Editing a minibinder against a PqqD family peptide chaperone

The target is the HPr-rel-A system PqqD family peptide chaperone from Azohydromonas.

Target sequence: MHTRYAVPAGTLHWRRWDEEMAVYDTASGNTHLLSPAAAEVLLALLDSPEPQDAAALARQLLPGEDGAPPLDDDVRALRAVLQGLAKLDLVNEVPPSAP

Starting binder: SFLEKIKGLNPKEIVFFVFSHALEESKKSGKAIEIKITKEKFGNLTLAPRPLDEKGKLIKITLESPKSRKNFIAYSDEEIKEVMKELKKLQ

Modelled complex:
Amino acid sequence: MHTRYAVPAGTLHWRRWDEEMAVYDTASGNTHLLSPAAAEVLLALLDSPEPQDAAALARQLLPGEDGAPPLDDDVRALRAVLQGLAKLDLVNEVPPSAP
Amino acid sequence: SFLEKIKGLNPKEIVFFVFSHALEESKKSGKAIEIKITKEKFGNLTLAPRPLDEKGKLIKITLESPKSRKNFIAYSDEEIKEVMKELKKLQ
Repeated sequence: MHTRYAVPAGTLHWRRWDEEMAVYDTASGNTHLLSPAAAEVLLALLDSPEPQDAAALARQLLPGEDGAPPLDDDVRALRAVLQGLAKLDLVNEVPPSAP
Repeated sequence: SFLEKIKGLNPKEIVFFVFSHALEESKKSGKAIEIKITKEKFGNLTLAPRPLDEKGKLIKITLESPKSRKNFIAYSDEEIKEVMKELKKLQ
């Protein structure tokens, strides 16, 4: 089972400078200043036409050499970044389509 | 509007604007506004303004980190600038 993540439609407004990113959430009224890692993950999801899980994002953002799969530690770290974004309500968790 | 003003701001300017906007809202409503600043996992920072059930034309800023909690009160943009200097030391 692999949780997928997607950006909520229409509630986030954001700006980026170099590696820094600020996000205003109209649903909560909160403003978030994101770490570089969180910003890259959120931007990848903003550009994605469909929900993605941590492994798919790791293949995109942290590929191994010569097409090797990402390191397990990198997938685990990226999953933790995603969980943090979900806790802040910046991404929605999408249940897996299969058990 | 809030959204239009943040479009042209860098991150430091956005923090100042969040505080200043909350102060203006407090002056309009006559209710104090609390802004909780939480350092989240992996270094993310959240600024969460909330009106208080307390009369006042001021903002109360609570900075929470794993090792400390700091509280500030600001009645003006000048006092907001002083709070920003303290926040920079904690970053």

All structures and binding effects here are computed estimates, and confirming them would take experiments.

1. What happens when Glu40Phe puts an aromatic ring on the binder's first strand? Result: the score is essentially unchanged, so the starting design remains the parent, the best design so far. Glutamate rests against target Leu88, and phenylalanine keeps that contact while reaching target Lys87. Binder Asn44 also meets Leu88, but the added contact brings no predicted benefit.

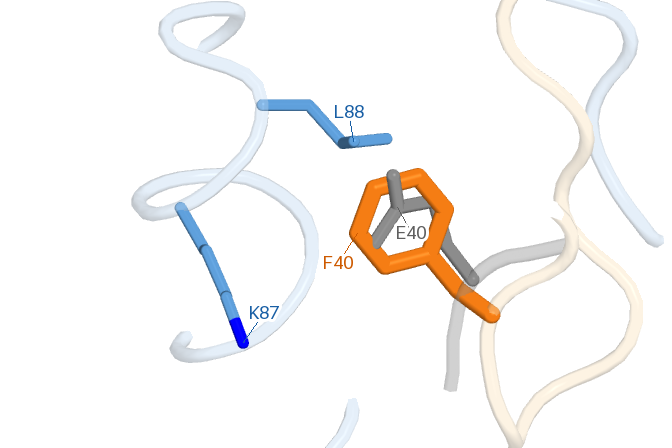
Glu40Phe, with the old side chain in gray, the new one in orange, and target Lys87 and Leu88 in blue. The close-ups each come from a single predicted structure, whose polar contacts are dashed; the description keeps to bonds found in a majority of the models.

2. Does trimming the binder's second helix with Val15Ala matter? Result: the edit is computed to be neutral and is set aside. Both side chains only graze target Leu33, so valine's extra methyl groups seem to contribute little.

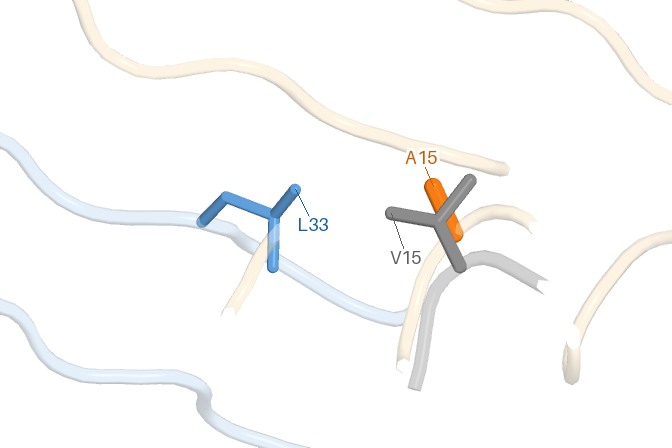
Val15Ala beside target Leu33.

3. How does Pro49Thr, in the binder's second strand, fare? Result: it is inferior to the parent by the score. Proline brushes target Gly29 and Asn30, while threonine brushes only Asn30, and binder Val15 settles against target Leu33. These small shifts explain little, though proline's ring may help hold the backbone in shape.

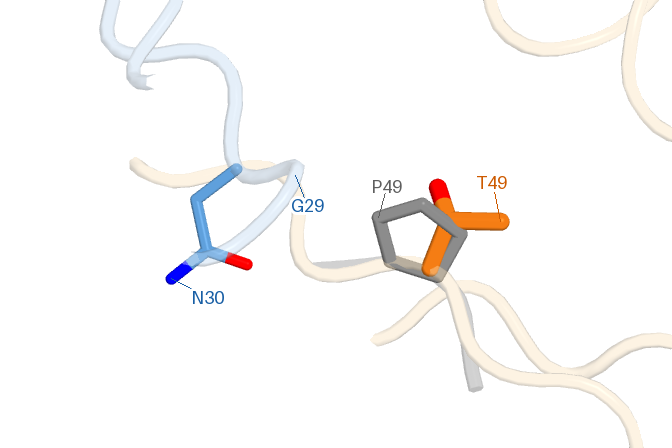
Pro49Thr near target Gly29 and Asn30.

4. What does Leu3Trp do in the binder's first helix? Result: the modelled interface improves, and this variant becomes the parent. Leucine contacts target His13, Tyr24 and Thr26, and tryptophan trades Thr26 for Trp14 and Arg15. Its broad ring plausibly covers this strand surface better. Elsewhere, binder Ile14 gains contact with target Leu33 as binder Leu47 loses it, and binder Pro11 leaves target Glu20.

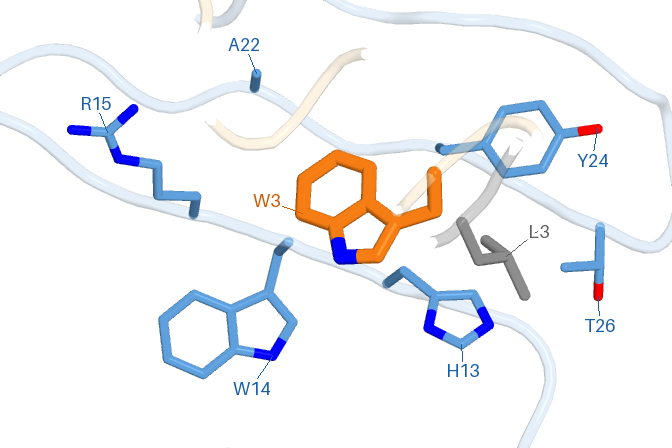
Leu3Trp among target His13, Trp14, Arg15, Ala22, Tyr24 and Thr26.

5. What about an aromatic ring in the second helix, through Pro11Phe? Result: the edit is computed to be unfavorable. Proline lies against target Trp17, and phenylalanine adds target Glu20, Met21 and Leu33, while binder Leu47 replaces binder Ile14 against Leu33. Proline often suits the start of a helix, so losing it may cost more than the wider contact returns.

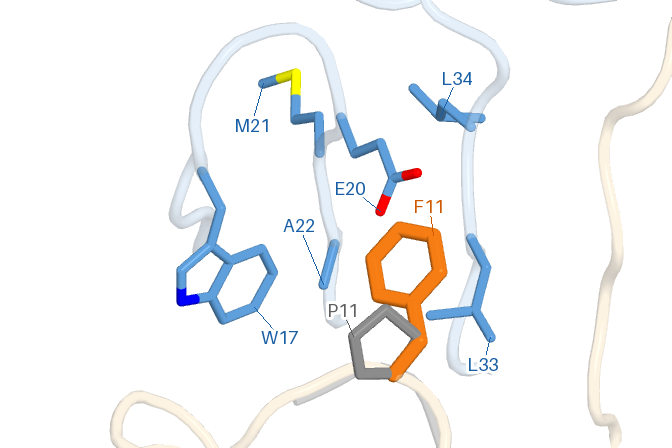
Pro11Phe with target Trp17, Glu20, Met21 and Leu33 among its neighbors.

6. How does the loop between the binder's first two helices respond to Leu9Trp? Result: the modelled interface deteriorates. Leucine only skims target Arg15 and Trp17, whereas tryptophan makes a backbone hydrogen bond to Trp17. Binder Asn44 gains target Leu88, and binder Ile14 loses target Leu33. Fitting in the bulky ring may disturb nearby packing.

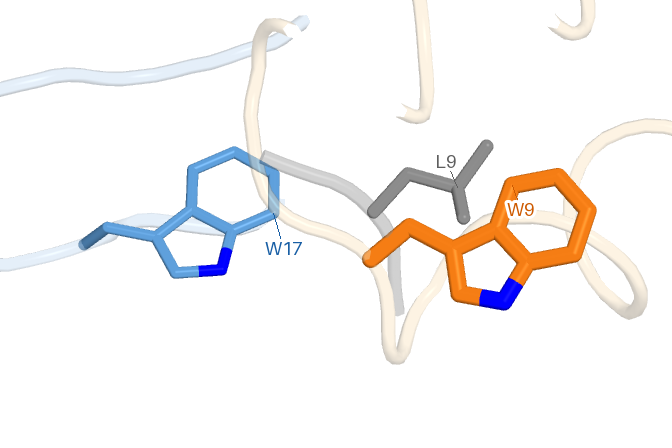
Leu9Trp next to target Trp17.

7. What comes of adding a hydroxyl in another binder loop, with Phe42Tyr? Result: the variant is about level by the score, and the parent stays. Phenylalanine contacts target Ala80 and makes a backbone hydrogen bond to target Ser35, while tyrosine retains just a faint touch on Ser35. The contacts do not explain why that loss is tolerated.

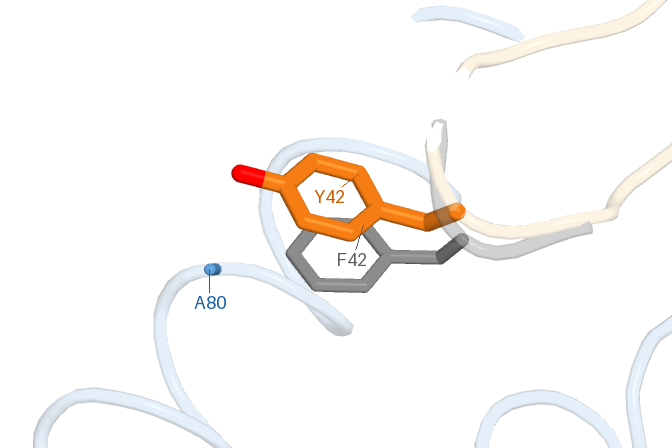
Phe42Tyr beside target Ala80.

8. What if Leu47Lys places a charge on the second strand? Result: the variant is far inferior by the score. In the parent, leucine pairs with target Thr31 through a hydrogen bond between backbones. With lysine, the binder cannot be placed reliably, so its new contacts are unknown. One likely reason is the cost of burying a charge in nonpolar surroundings.

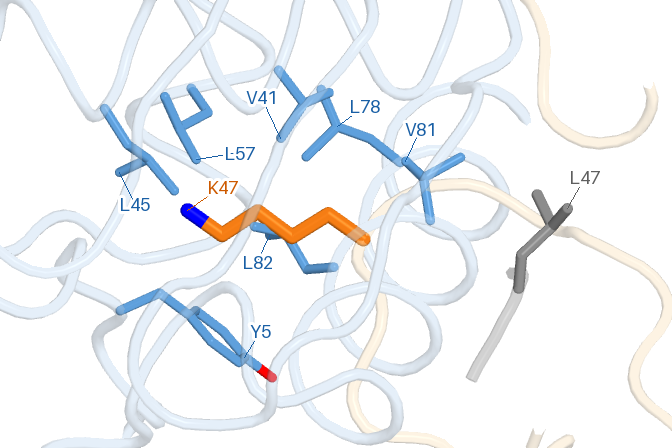
Leu47Lys laid onto the parent's pose, with target Tyr5, Val41, Leu45, Leu57, Leu78, Val81 and Leu82.

9. Does the longer amide of Asn44Gln make a difference? Result: the change is computed to be unfavorable. Asparagine sits against target Leu34 and hydrogen bonds to target Ser35, including its backbone. Glutamine touches both residues but forms none of those bonds, suggesting that its extra methylene carries the amide out of position.

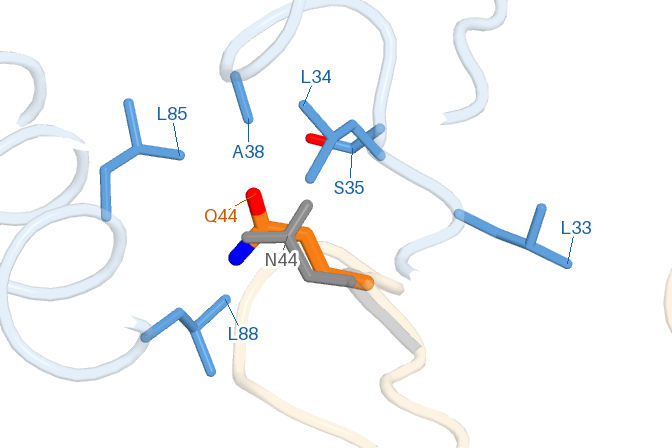
Asn44Gln with nearby target residues including Leu34, Ser35 and Leu88.

10. How does Leu47Phe compare with the parent? Result: the modelled interface holds steady, and the edit is not kept. The backbone bond to target Thr31 survives, and the ring meets target Leu33 as binder Ile14 loses it. Binder Asn44 also gains target Leu88. Taken with lysine, this suggests that nonpolar character matters more here than exact shape.

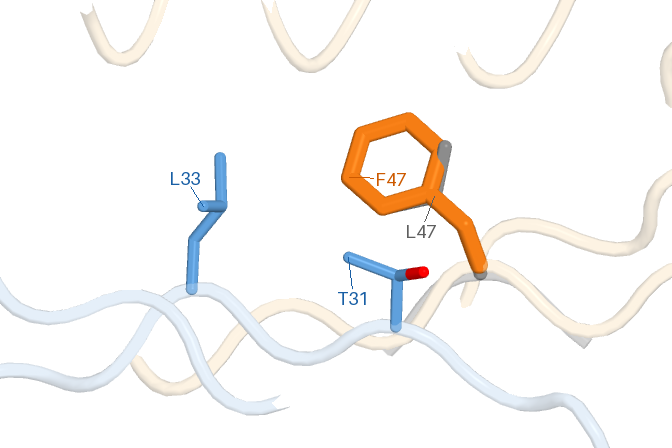
Leu47Phe alongside target Thr31 and Leu33.

11. What follows when Phe2Asn brings a small polar side chain to the first helix? Result: the modelled interface deteriorates sharply. Phenylalanine lies against target Tyr24, which asparagine hardly reaches. The contact between aromatic rings appears to be an anchor that a short amide cannot replace.

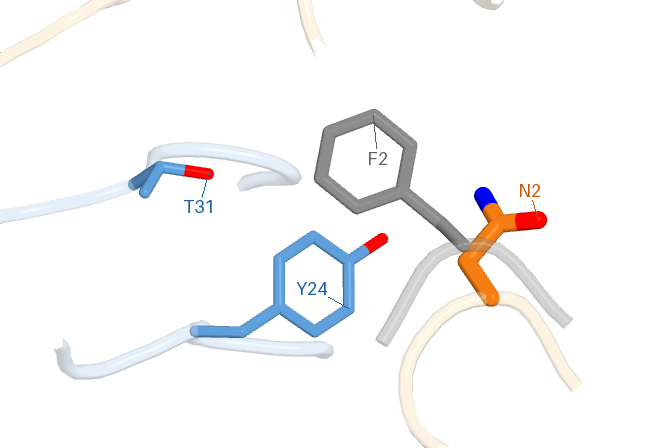
Phe2Asn near target Tyr24 and Thr31.

12. How does the second strand take Leu45Tyr? Result: by the score, this variant is inferior. Leucine both pairs with the backbone of target Leu33 and nestles against that residue. Tyrosine keeps only the backbone bond, although binder Leu47 picks up contact with Leu33. The larger, more polar side chain probably fits this hydrophobic spot less well.

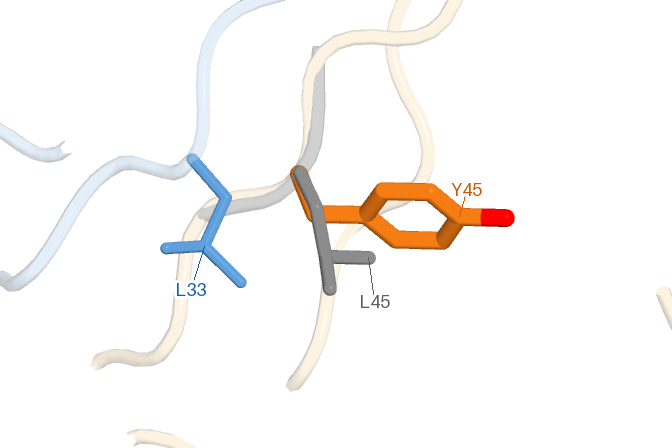
Binder edit Leu45Tyr beside target Leu33.

13. What is the effect of removing a methyl group with Thr46Ser? Result: the computed effect is negligible, so the parent stands. Serine preserves threonine's hydrogen bond to target His32 but gives up its packing against target Asn30 and His32. Binder Asn44 gains target Leu88, and binder Pro11 loses target Trp17. The hydroxyl may be the part that counts.

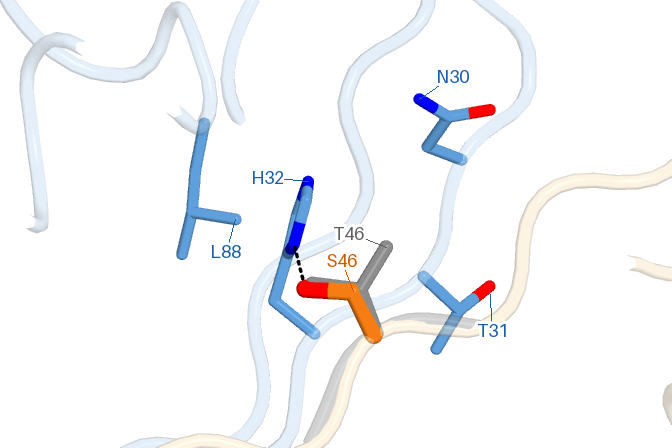
Thr46Ser with target Asn30, Thr31, His32 and Leu88.

14. Where does a larger ring lead, with Phe2Trp? Result: this edit is computed to be unfavorable. Tryptophan keeps the contact with target Tyr24 and adds target Thr31. Binder Lys7 loses its backbone hydrogen bond to target Arg15, binder Leu9 gains one to target Trp17, and binder Ile14 leaves target Leu33. The extra bulk may shift the helix, making phenylalanine the best fit of those tried.

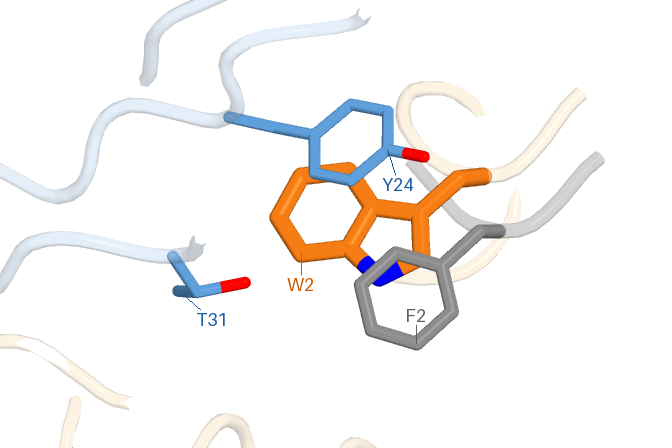
Phe2Trp against target Tyr24 and Thr31.

15. What does the flexible side chain of Leu9Met do in the loop? Result: the score barely moves, and leucine stays. Methionine, like leucine, makes only glancing contact with target Arg15 and Trp17. The position seems to accept a similarly sized side chain more readily than tryptophan.

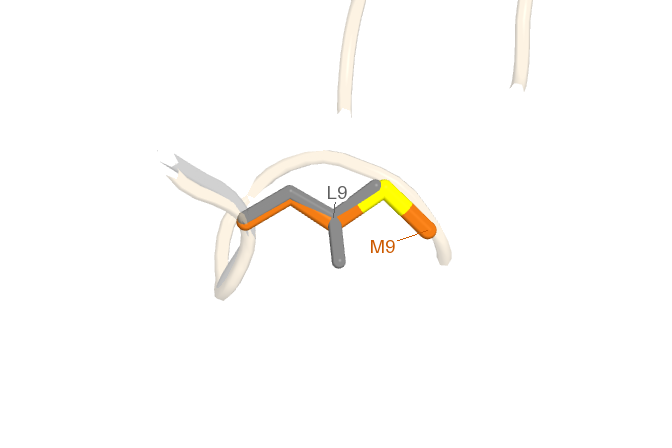
Leu9Met, with no target residue close enough to draw.

16. Does shrinking a first-strand side chain with Ile37Ala change anything? Result: the variant is superior by the score and becomes the parent, with Trp3 retained. Neither isoleucine nor alanine has a consistent contact with the target, so contacts do not explain the gain. An effect on the binder's own packing is possible.

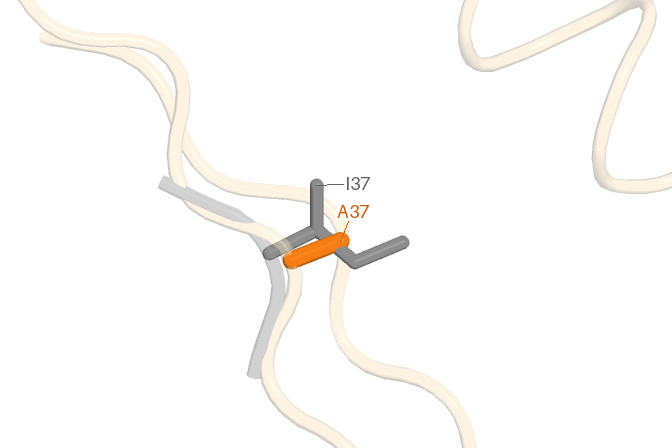
Ile37Ala, with no target residue within drawing range.

17. What happens when Glu40Asp shortens the side chain but keeps its charge? Result: the edit is computed to be favorable and is carried into the parent. Glutamate rests on target Leu88, which aspartate scarcely touches, and binder Phe42 now reaches target Gly84. Since the bulky Glu40Phe is neutral on the starting design, a shorter residue may be what lets the neighboring loop settle against the target helix.

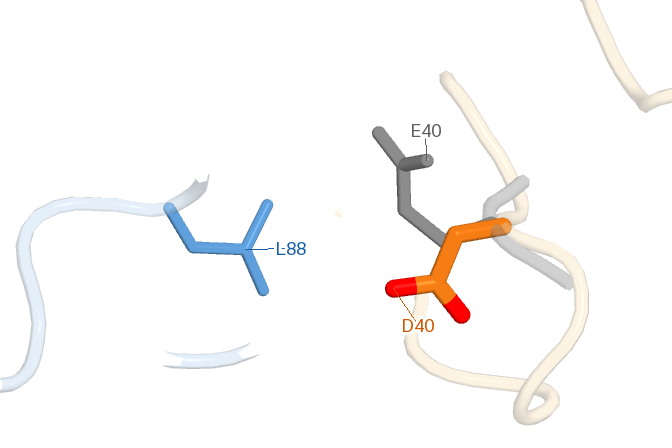
Glu40Asp beside target Leu88.

18. How does Phe42Tyr behave with Ala37 and Asp40 in the binder? Result: the modelled interface is about as good as before, and phenylalanine is retained. Tyrosine keeps target Ala80 and Gly84 but loses target Val81 and the backbone hydrogen bond to target Ser35. As in round 7, either ring seems acceptable despite the differing contacts.

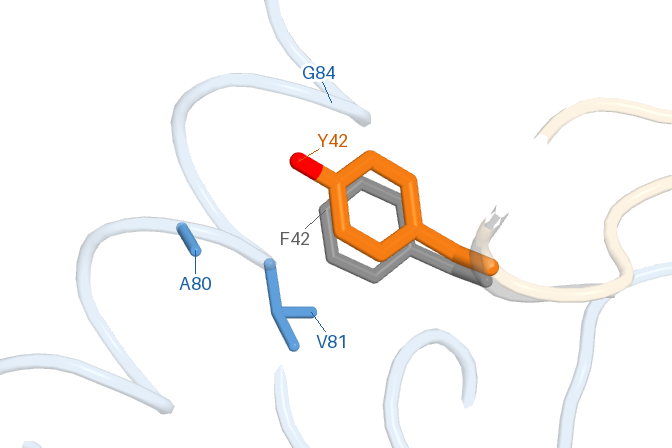
Phe42Tyr with target Ala80, Val81 and Gly84.

The best design overall comes from round 17 and combines Leu3Trp, Ile37Ala and Glu40Asp. It is far superior to the start by the score, and its interface is predicted with confidence.

Final binder: SFWEKIKGLNPKEIVFFVFSHALEESKKSGKAIEIKATKDKFGNLTLAPRPLDEKGKLIKITLESPKSRKNFIAYSDEEIKEVMKELKKLQ

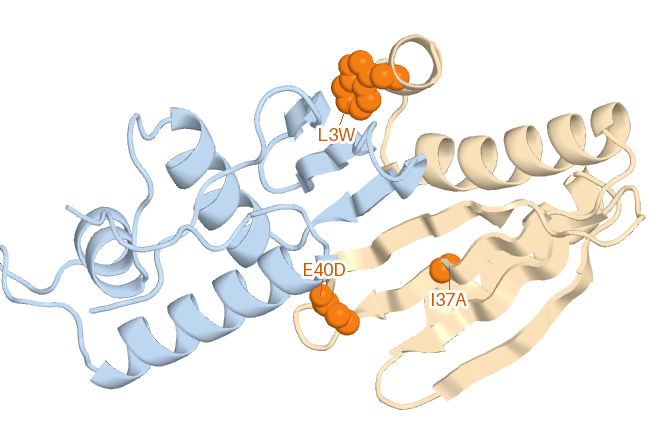
The final complex, with the target in pale blue, the binder in pale orange, and the side chains changed by Leu3Trp, Ile37Ala and Glu40Asp as orange spheres.

So what does this target want from a binder? On the first helix, the predictions favor aromatic side chains of particular sizes: Phe2 against target Tyr24, and Trp3 across target His13, Trp14, Arg15 and Tyr24. On the second helix, they favor compact Pro11, which joins binder Ile14 against target Trp17.

They also favor a binder strand that pairs backbones with the target, joining binder Leu45 to target Leu33 and binder Leu47 to target Thr31. Leucine is preferred over tyrosine at binder position 45, while position 47 takes leucine or phenylalanine. Short polar side chains supply further hydrogen bonds, from Asn44 to target Ser35 and from threonine or serine at position 46 to target His32. Binder Phe42 covers target Ala80, Val81 and Gly84, with tyrosine a comparable option, and the smaller Ala37 and Asp40 seem to help the binder indirectly.

The largest predicted penalties come from a charged lysine at binder position 47 and a small polar asparagine at position 2. The predictions also argue against replacing Pro11 with phenylalanine or Pro49 with threonine, lengthening Asn44, and putting tryptophan at position 2 or 9, even where the edit touches more of the target.